The target is a DUF1488 domain-containing protein from an unclassified Variovorax, and the sequence used may be just one domain of it: MTSDAIYCFDRASVLFSIYPDGLTGRRVIAEISEDALRDLFGATGGGDSLVQACREHFGVIEQTALHHHRRDPTRPVALVTDDFSVSAVVSEA

The site combines strand and helix, with exposed hydrophobic side chains lying next to charges of both signs. The binder is an antibody Fv, whose heavy and light chains start out as: VH: QVQLQESGPGLVKPSETLSLTCTVSGGSIPNSKDLYTWIRQSPGKGLEWIGHILSTGRPHYNPSLKSRLTISIDTSKTQFSLKLSSVTAADTAIYYCVRGDRSSRERIWGQGTMVTVSS VL: DIQMTQSPSSLSASVGDRVTITCQASQDIFELLNWYQQKPGKAPKLLIYDATSRQTGVPSRFSGSGSGTDFTFTISSLQPEDIATYFCQHYVNDQSAFGGGTKVEIK

This is the structural model for those sequences.
């Protein structure tokens, strides 16, 4: 099974991978809160809906995660609603 | 201090329904961030996750048990429950209930209750 | 669904020895793996969460490593009180499963 995004009840988050050095480079695991997915990206249900919202909006989510990682590679990437600008979310649709 | 205690019959006949209740004391159930889990342990299968339920009533079940399994929660009685239908000897196990706080990652286990399926 | 293969099923070691236990997932579970200690007659106790993070109050001799499909639990210097059975567990999507366990004994 391809593991492009998974839901974790313990963390109330969807986990996904980013590749700061390209797809053949190192894998960095990032997460986005279920609240951000519901508030900004249209998730309406449980884990399947949350993962689907992450997949459908992956462009802006990945870009935001890469930005956070590059600013501070020593910190885990844990995205919440406030990490997204209204302009970026609207343009991604 | 929050404590959990499993209760129910220790002996269940084959083909009948196993019914257990977990009572939560020293706290309340209405916190939507809490996760309530059933786990069992048998000599033949070790630890097995049965399923869980959020305080809002949404359950998720182990696929191997899903057709026989109901987990429910009663916030007014501070209890959550397990019903497993059509039991066989393979369902003989110690059954644990567990409360998890999704925010703090804290886990609180009951002491476990032995259920034997036998004629 | 996701199978967890834990090895070895049992081991004996001397006090002070380094002990290593492994779990392999049948598919990518990212870092979503916990390690538990269970002493006889007791419920399991969470030691390591998210593959590498020690729970509050867990001695530093316990550690975990790995991501993806291959995970390792290490006791750096075995103590007499560490006699127990150890289990890994994944939490992926709306499911969970445990490894078969490793019984650790003193020689």
């Amino acid at each position: 099974m391809t593991s492009d995004a998974i839901y974790c009840f313990d963390r109330a988050s969807v986990l996904f991978s980013i590749y700061p050095d390209g797809l053949t480079g190192r894998r960095v695991i990032a997460e986005i809160s279920e609240d951000a997915l519901r508030d900004l990206f249209g998730a309406t249900g449980g884990g399947d809906s949350l993962v689907q919202a992450c997949r459908e909006h992956f462009g802006v989510i990945e870009q935001t995660a890469l930005h956070h990682h590059r600013r501070d590679p020593t910190r885990p990437v844990a995205l919440v609603t406030d990490d997204f600008s209204v302009s970026a979310v609207v343009s991604e649709a | 201090q929050v404590q959990l205690q499993e209760s129910g019959p220790g002996l269940v006949k084959p083909s009948e329904t196993l019914s257990l209740t977990c009572t939560v004391s020293g706290g309340s159930i209405p916190n939507s961030k809490d996760l309530y889990t059933w786990i069992r342990q048998s000599p033949g299968k070790g630890l097995e996750w049965i399923g869980h339920i959020l305080s809002t009533g949404r359950p998720h079940y182990n696929p191997s048990l899903k057709s026989r399994l109901t987990i429910s929660i009663d916030t007014s009685k501070t209890q959550f429950s397990l019903k497993l239908s059509s039991v066989t000897a393979a369902d003989t196990a110690i059954y644990y209930c567990v409360r998890g706080d999704r925010s703090s990652r804290e886990r609180i286990w009951g002491q476990g209750t032995m259920v034997t399926v036998s004629s | 669904d996701i199978q967890m293969t834990q090895s070895p099923s049992s081991l004996s070691a001397s006090v002070g020895d380094r002990v290593t236990i492994t779990c392999q997932a049948s598919q990518d579970i990212f870092e979503l793996l916990n390690w538990y200690q269970q002493k006889p007659g007791k419920a399991p106790k969470l030691l390591i969460y998210d593959a590498t993070s020690r729970q509050t109050g867990v001695p530093s001799r316990f550690s975990g490593s790995g991501s993806g499909t291959d995970f390792t639990f290490t006791i750096s210097s075995l103590q007499p009180e560490d006699i127990a059975t150890y289990f890994c567990q994944h939490y992926v999507n709306d499911q969970s499963a445990f490894g078969g366990g490793t019984k650790v004994e003193i020689k």

Every structure and every effect on binding here is computed, not measured. Residues are numbered sequentially along each chain, with no antibody numbering scheme.

At the start, heavy Leu35, His52 and Leu54 gather around target Phe9, and light Phe30 lies on a patch that includes target Ile6, Leu15, Phe16 and Ile29. Salt bridges join heavy Arg102 to target Glu34, heavy Arg107 to target Asp10, light Asp28 to target Arg27, and light Glu31 and Asp50 to target Arg11.

Do light Leu32→Asp and Asn93→Glu hurt or help predicted binding? They help, and both are carried forward. Light residue 32 gives up target Ile6 and Leu15 for a salt bridge to target Arg11, while light Glu31 loses its own. Light Glu93 keeps the backbone hydrogen bond to target Tyr7 and adds one to Phe9. Either the charge pairing or the backbone pairing could account for the gain.

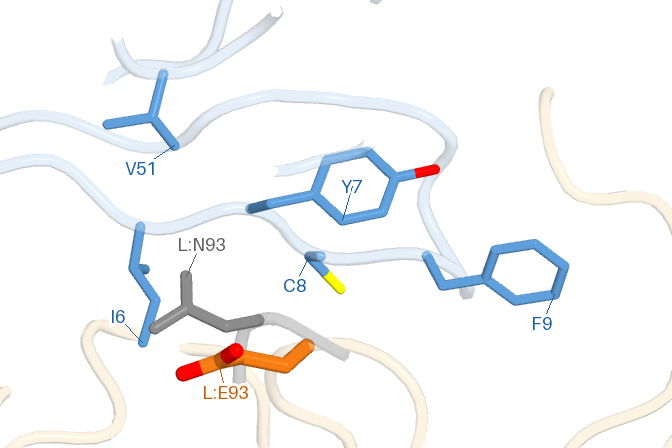
Light Asn93→Glu is shown near target Ile6, Tyr7 and Phe9, with the old side chain gray, the new one orange and target residues blue. Throughout, dashed lines are the polar contacts of just the one model drawn; a bond that most other predictions lack is treated as absent in the text.

Do heavy Leu54→Met, heavy His60→Trp and light Phe30→Lys raise, lower or preserve modelled binding? They lower it. Both heavy positions still touch target Phe9. Light Lys30 gains a salt bridge to target Asp4, but replaces an aromatic ring with a positive charge on a hydrophobic patch, close to target Arg27. That mismatch is a plausible cause, though the heavy mutations may contribute.

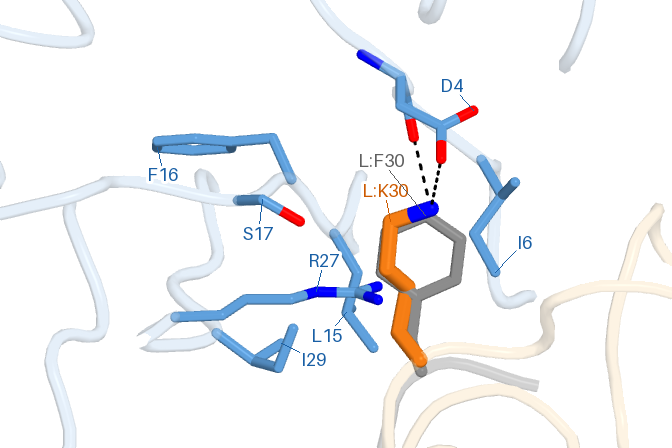
Light Phe30→Lys is shown among target Asp4, Ile6, Leu15, Phe16, Arg27 and Ile29.

Which way does computed binding move with heavy Arg105→His? Downward. The arginine makes a salt bridge to target Asp10 and a hydrogen bond to its backbone, whereas histidine only grazes target Arg11. The shorter, mostly neutral side chain probably lacks the reach and charge for the job.

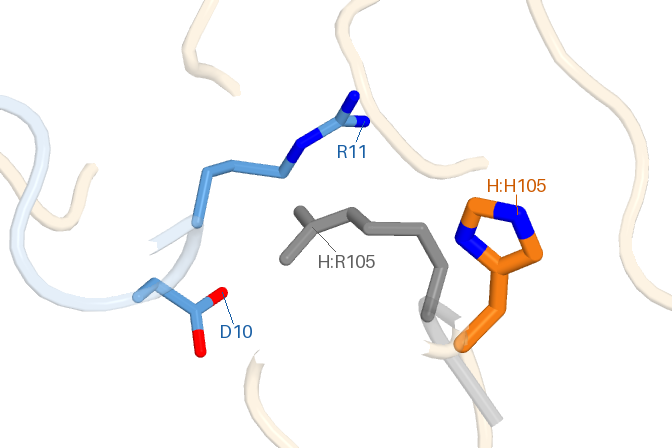
Heavy Arg105→His is shown beside target Asp10 and Arg11.

Do heavy Arg107→Gly, light Glu31→Lys and light Asp50→Gln strengthen binding? No, it is predicted to get far weaker. The complex cannot be placed reliably, so the new contacts are unknown. We can infer a cost from removing salt-bridge partners of target Asp10 and Arg11 while putting a lysine near that arginine, but cannot divide the blame.

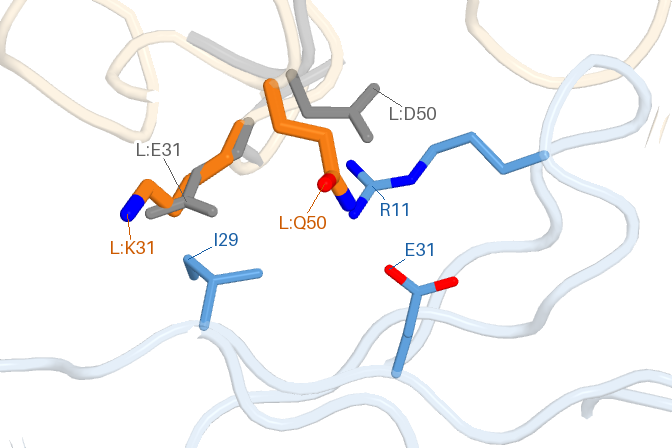
Light Asp50→Gln and Glu31→Lys are laid onto the earlier design's pose, near target Arg11, Ile29 and Glu31.

Does light Asp28→Pro leave the expected affinity intact? No, it drops sharply. The salt bridge to target Arg27 disappears, and proline merely brushes target Ile6. Nearby light Phe30 also loses touch with target Ala5 and Arg27, suggesting that proline both removes a useful charge and disturbs how CDR-L1 sits.

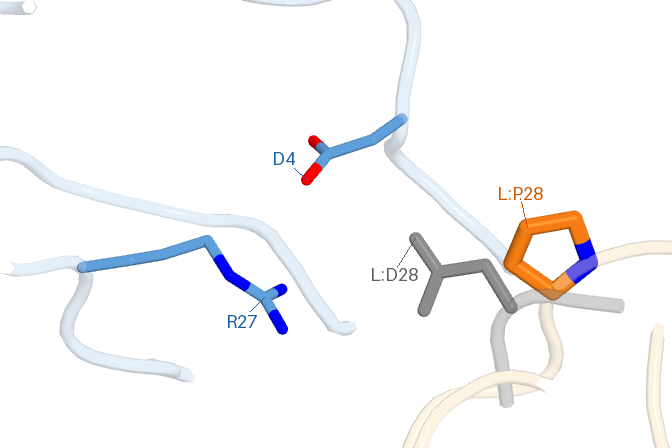
Light Asp28→Pro is shown with target Asp4 and Arg27.

Would the antibody bind better or worse after heavy Leu35→Lys, heavy His60→Phe and light Asp94→Phe? Worse, by the prediction. Heavy Lys35 stays on target Phe9 and adds a bridge to Asp10, and light Phe94 extends from target Phe9 to Tyr7 and Gly47. But heavy residue 60 leaves target Phe9, and heavy Arg105 and light Asp32 lose their salt bridges. A new charge pair may simply displace an existing one.

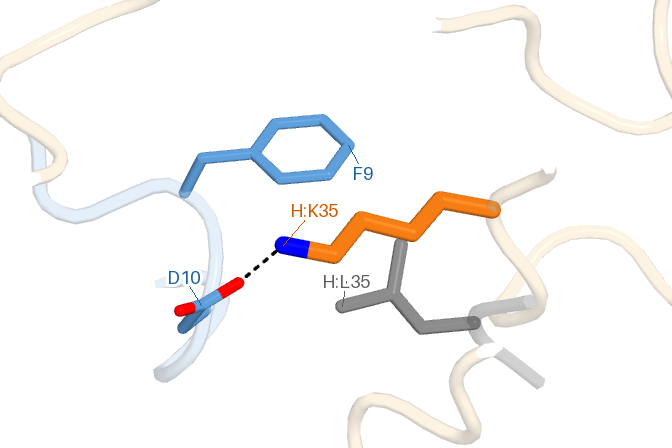
Heavy Leu35→Lys is shown beside target Phe9 and Asp10.

Do heavy Arg107→Lys and light Tyr91→Met hurt or help? They help predicted binding, giving a new best design so far. Lysine preserves the bridge to target Asp10. Where tyrosine touches target Cys8, Asp10 and Arg11, methionine rests on Asp10 and makes a backbone hydrogen bond with target Phe9. A slimmer side chain may let the loop settle closer, although neither mutation is tested alone.

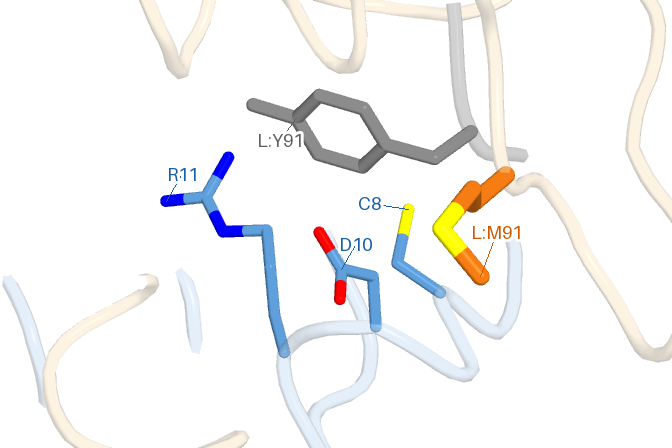
Light Tyr91→Met is shown with target Cys8, Asp10 and Arg11.

Does light Glu31→Asp raise, lower or preserve computed binding? It raises it, and the mutation is kept. Both acids pair with target Arg11 and touch target Ile29, but with the shorter one, light Asp32 regains the bridge to Arg11 that it loses in the preceding design. Aspartate seems to fit better into this crowded acidic cluster, even though the new backbone bond of light Met91 disappears.

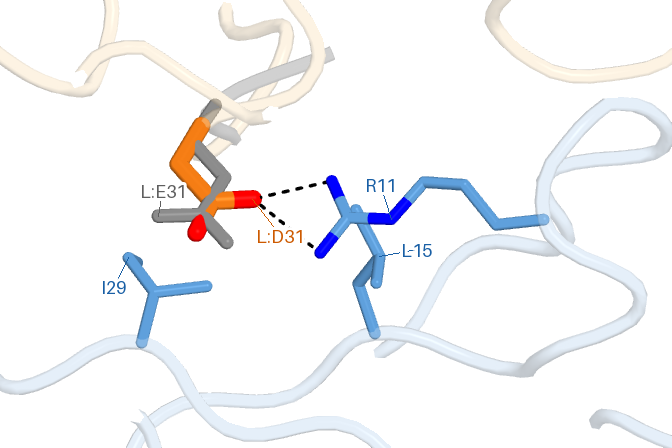
Light Glu31→Asp is shown near target Arg11, Leu15 and Ile29.

Which direction does modelled binding take with light Gln95→Gly? It stays about flat, so glutamine remains. Neither residue makes lasting contact with the target. Light Asp32 loses its bridge to target Arg11, which suggests that this bridge alone does not decide an outcome.

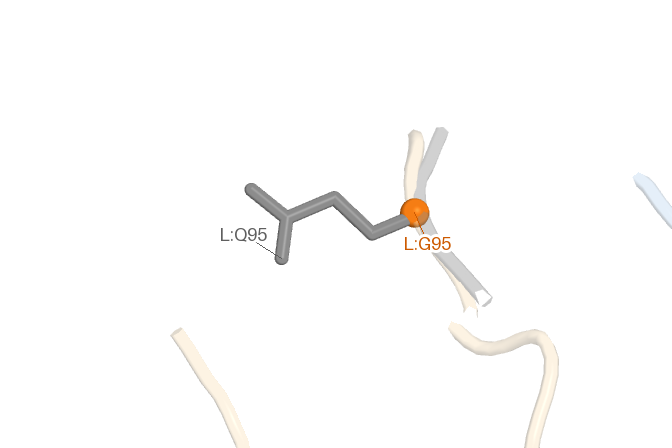
Light Gln95→Gly is shown, with no target residue near enough to draw.

Does light Asp31→Ser strengthen binding? No, predicted binding gets weaker. Serine still touches target Ile29 and makes hydrogen bonds to target Arg11, but the salt bridges from light residues 31 and 32 are both gone. A neutral hydrogen-bonding group apparently cannot stand in for the charge here.

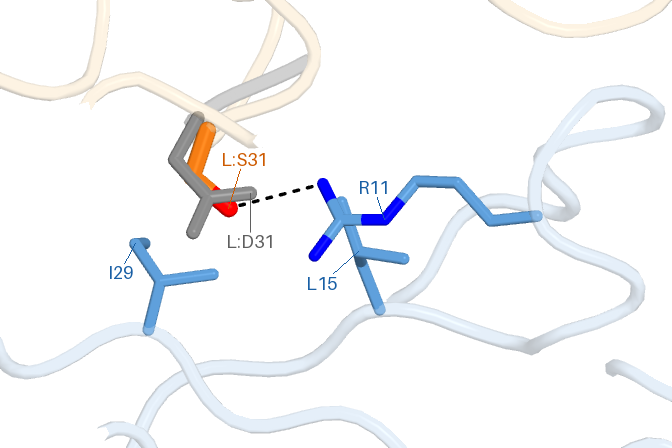
Light Asp31→Ser is shown near target Arg11, Leu15 and Ile29.

Do heavy Gly100→Ala and Asp101→Tyr leave affinity intact? Yes, computed affinity is about the same, and the pair is not adopted. Neither position engages the target steadily, before or after. Heavy Leu54 slips off target Phe9 and light Asp32 loses its bridge, with no evident net cost.

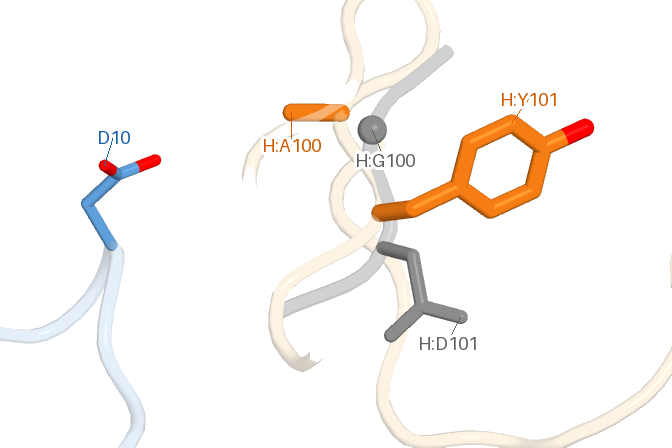
Heavy Gly100→Ala and Asp101→Tyr are shown with target Asp10.

Would binding be better or worse after heavy Leu35→Val and light Asp94→Phe? Neither; it is expected to be similar, and the best design so far stands. Heavy residue 35 shifts from target Asp10 to Phe9. Light Phe94 lies against target Tyr7 and Phe9, where aspartate hardly reaches Phe9. The contacts do not explain why the extra packing brings no gain.

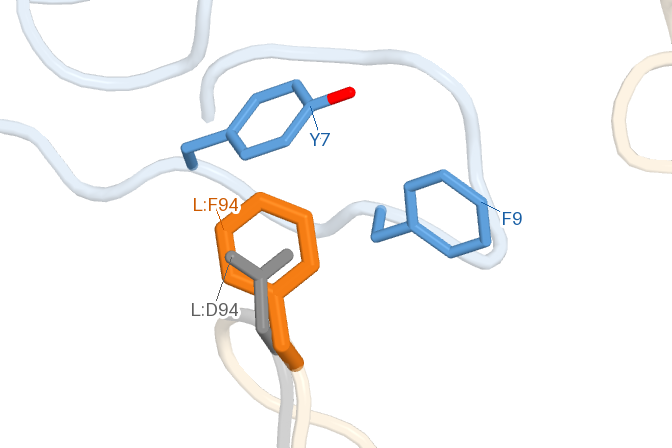
Light Asp94→Phe is shown beside target Tyr7 and Phe9.

Do heavy Asp101→Tyr, Ser103→Gly and Ser104→Asp hurt or help modelled binding? They help, and all three are carried forward. None of the old residues has a stable target contact. Now heavy Gly103 makes a backbone hydrogen bond with target Asp10, which heavy Tyr101 just skims, while heavy Asp104 stays unengaged. Glycine's flexibility may let CDR-H3 turn its backbone toward the target, but its effect is not isolated.

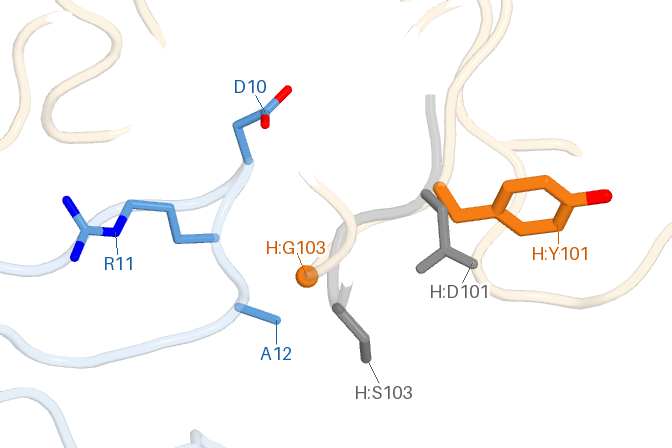
Heavy Ser103→Gly and Asp101→Tyr are shown near target Asp10, Arg11 and Ala12.

Does light Glu93→Ala raise, lower or preserve predicted binding? It roughly preserves it, and glutamate stays. Alanine keeps the backbone bond to target Tyr7, losing the one to Phe9 and the contact with Ile6. Light Met91 and Val92 pick up packing that may compensate. The glutamate side chain looks dispensable at this stage.

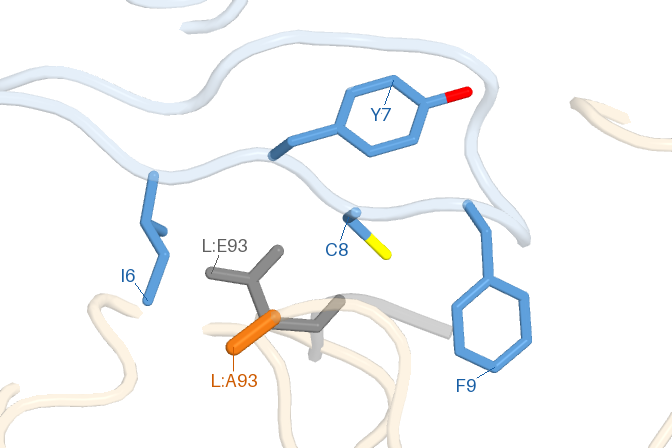
Light Glu93→Ala is shown along target Ile6, Tyr7, Cys8 and Phe9.

Which way does computed binding move with heavy Arg102→Leu and light Asp32→Leu? Steeply downward. Heavy Arg102 bridges to target Glu34, hydrogen-bonds to target Tyr7 and the Phe9 backbone, and leans on Phe9 and Ala12; leucine keeps only Ala12. Light Leu32 trades its salt bridge for packing on target Cys8, Arg11 and Leu15. Since that bridge is lost harmlessly in other designs, the arginine's network is probably the larger loss, though the two change together.

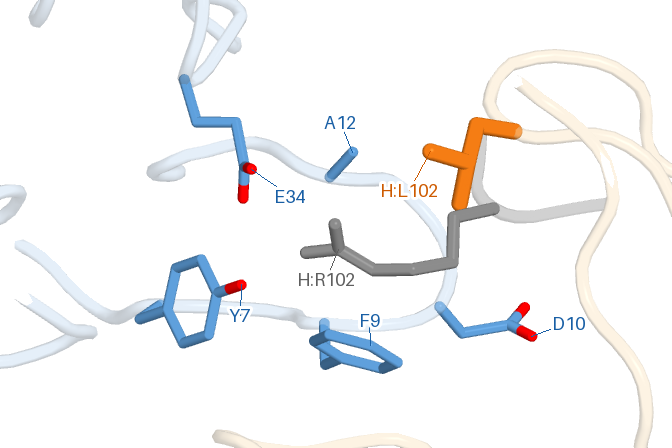
Heavy Arg102→Leu is shown with target Tyr7, Phe9, Asp10, Ala12 and Glu34.

The best design overall carries heavy Asp101→Tyr, Ser103→Gly, Ser104→Asp and Arg107→Lys, with light Glu31→Asp, Leu32→Asp, Tyr91→Met and Asn93→Glu. It is predicted to bind far better than the start, and its sequence is: VH: QVQLQESGPGLVKPSETLSLTCTVSGGSIPNSKDLYTWIRQSPGKGLEWIGHILSTGRPHYNPSLKSRLTISIDTSKTQFSLKLSSVTAADTAIYYCVRGYRGDREKIWGQGTMVTVSS VL: DIQMTQSPSSLSASVGDRVTITCQASQDIFDDLNWYQQKPGKAPKLLIYDATSRQTGVPSRFSGSGSGTDFTFTISSLQPEDIATYFCQHMVEDQSAFGGGTKVEIK

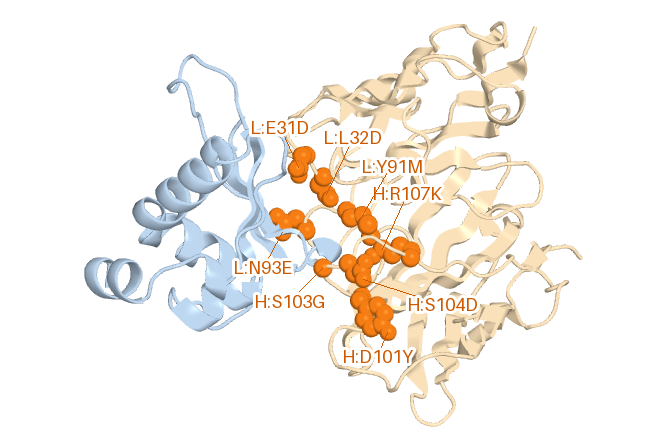
The final complex is shown with the target pale blue, the binder pale orange and the side chains that differ from the start as orange spheres.

So what does this target want from a binder? The predictions favor acids on the light chain: Asp28 facing target Arg27, and aspartates at 31, 32 and 50 around target Arg11, with aspartate preferred to glutamate or serine at 31. On the heavy chain they favor long, positive side chains: Arg102 for target Glu34, arginine at 105, and lysine or arginine at 107 for target Asp10.

Alongside those charges, the favored designs keep light Phe30 on the hydrophobic patch and heavy Leu35, His52, Leu54 and His60 around target Phe9. The best also pairs backbone with backbone through light residue 93 and heavy Gly103. The predictions argue against proline at light 28 and, less certainly because other mutations accompany them, against lysine at light 30, light 31 or heavy 35 and against stripping the charge from heavy 102, heavy 107 or light 50.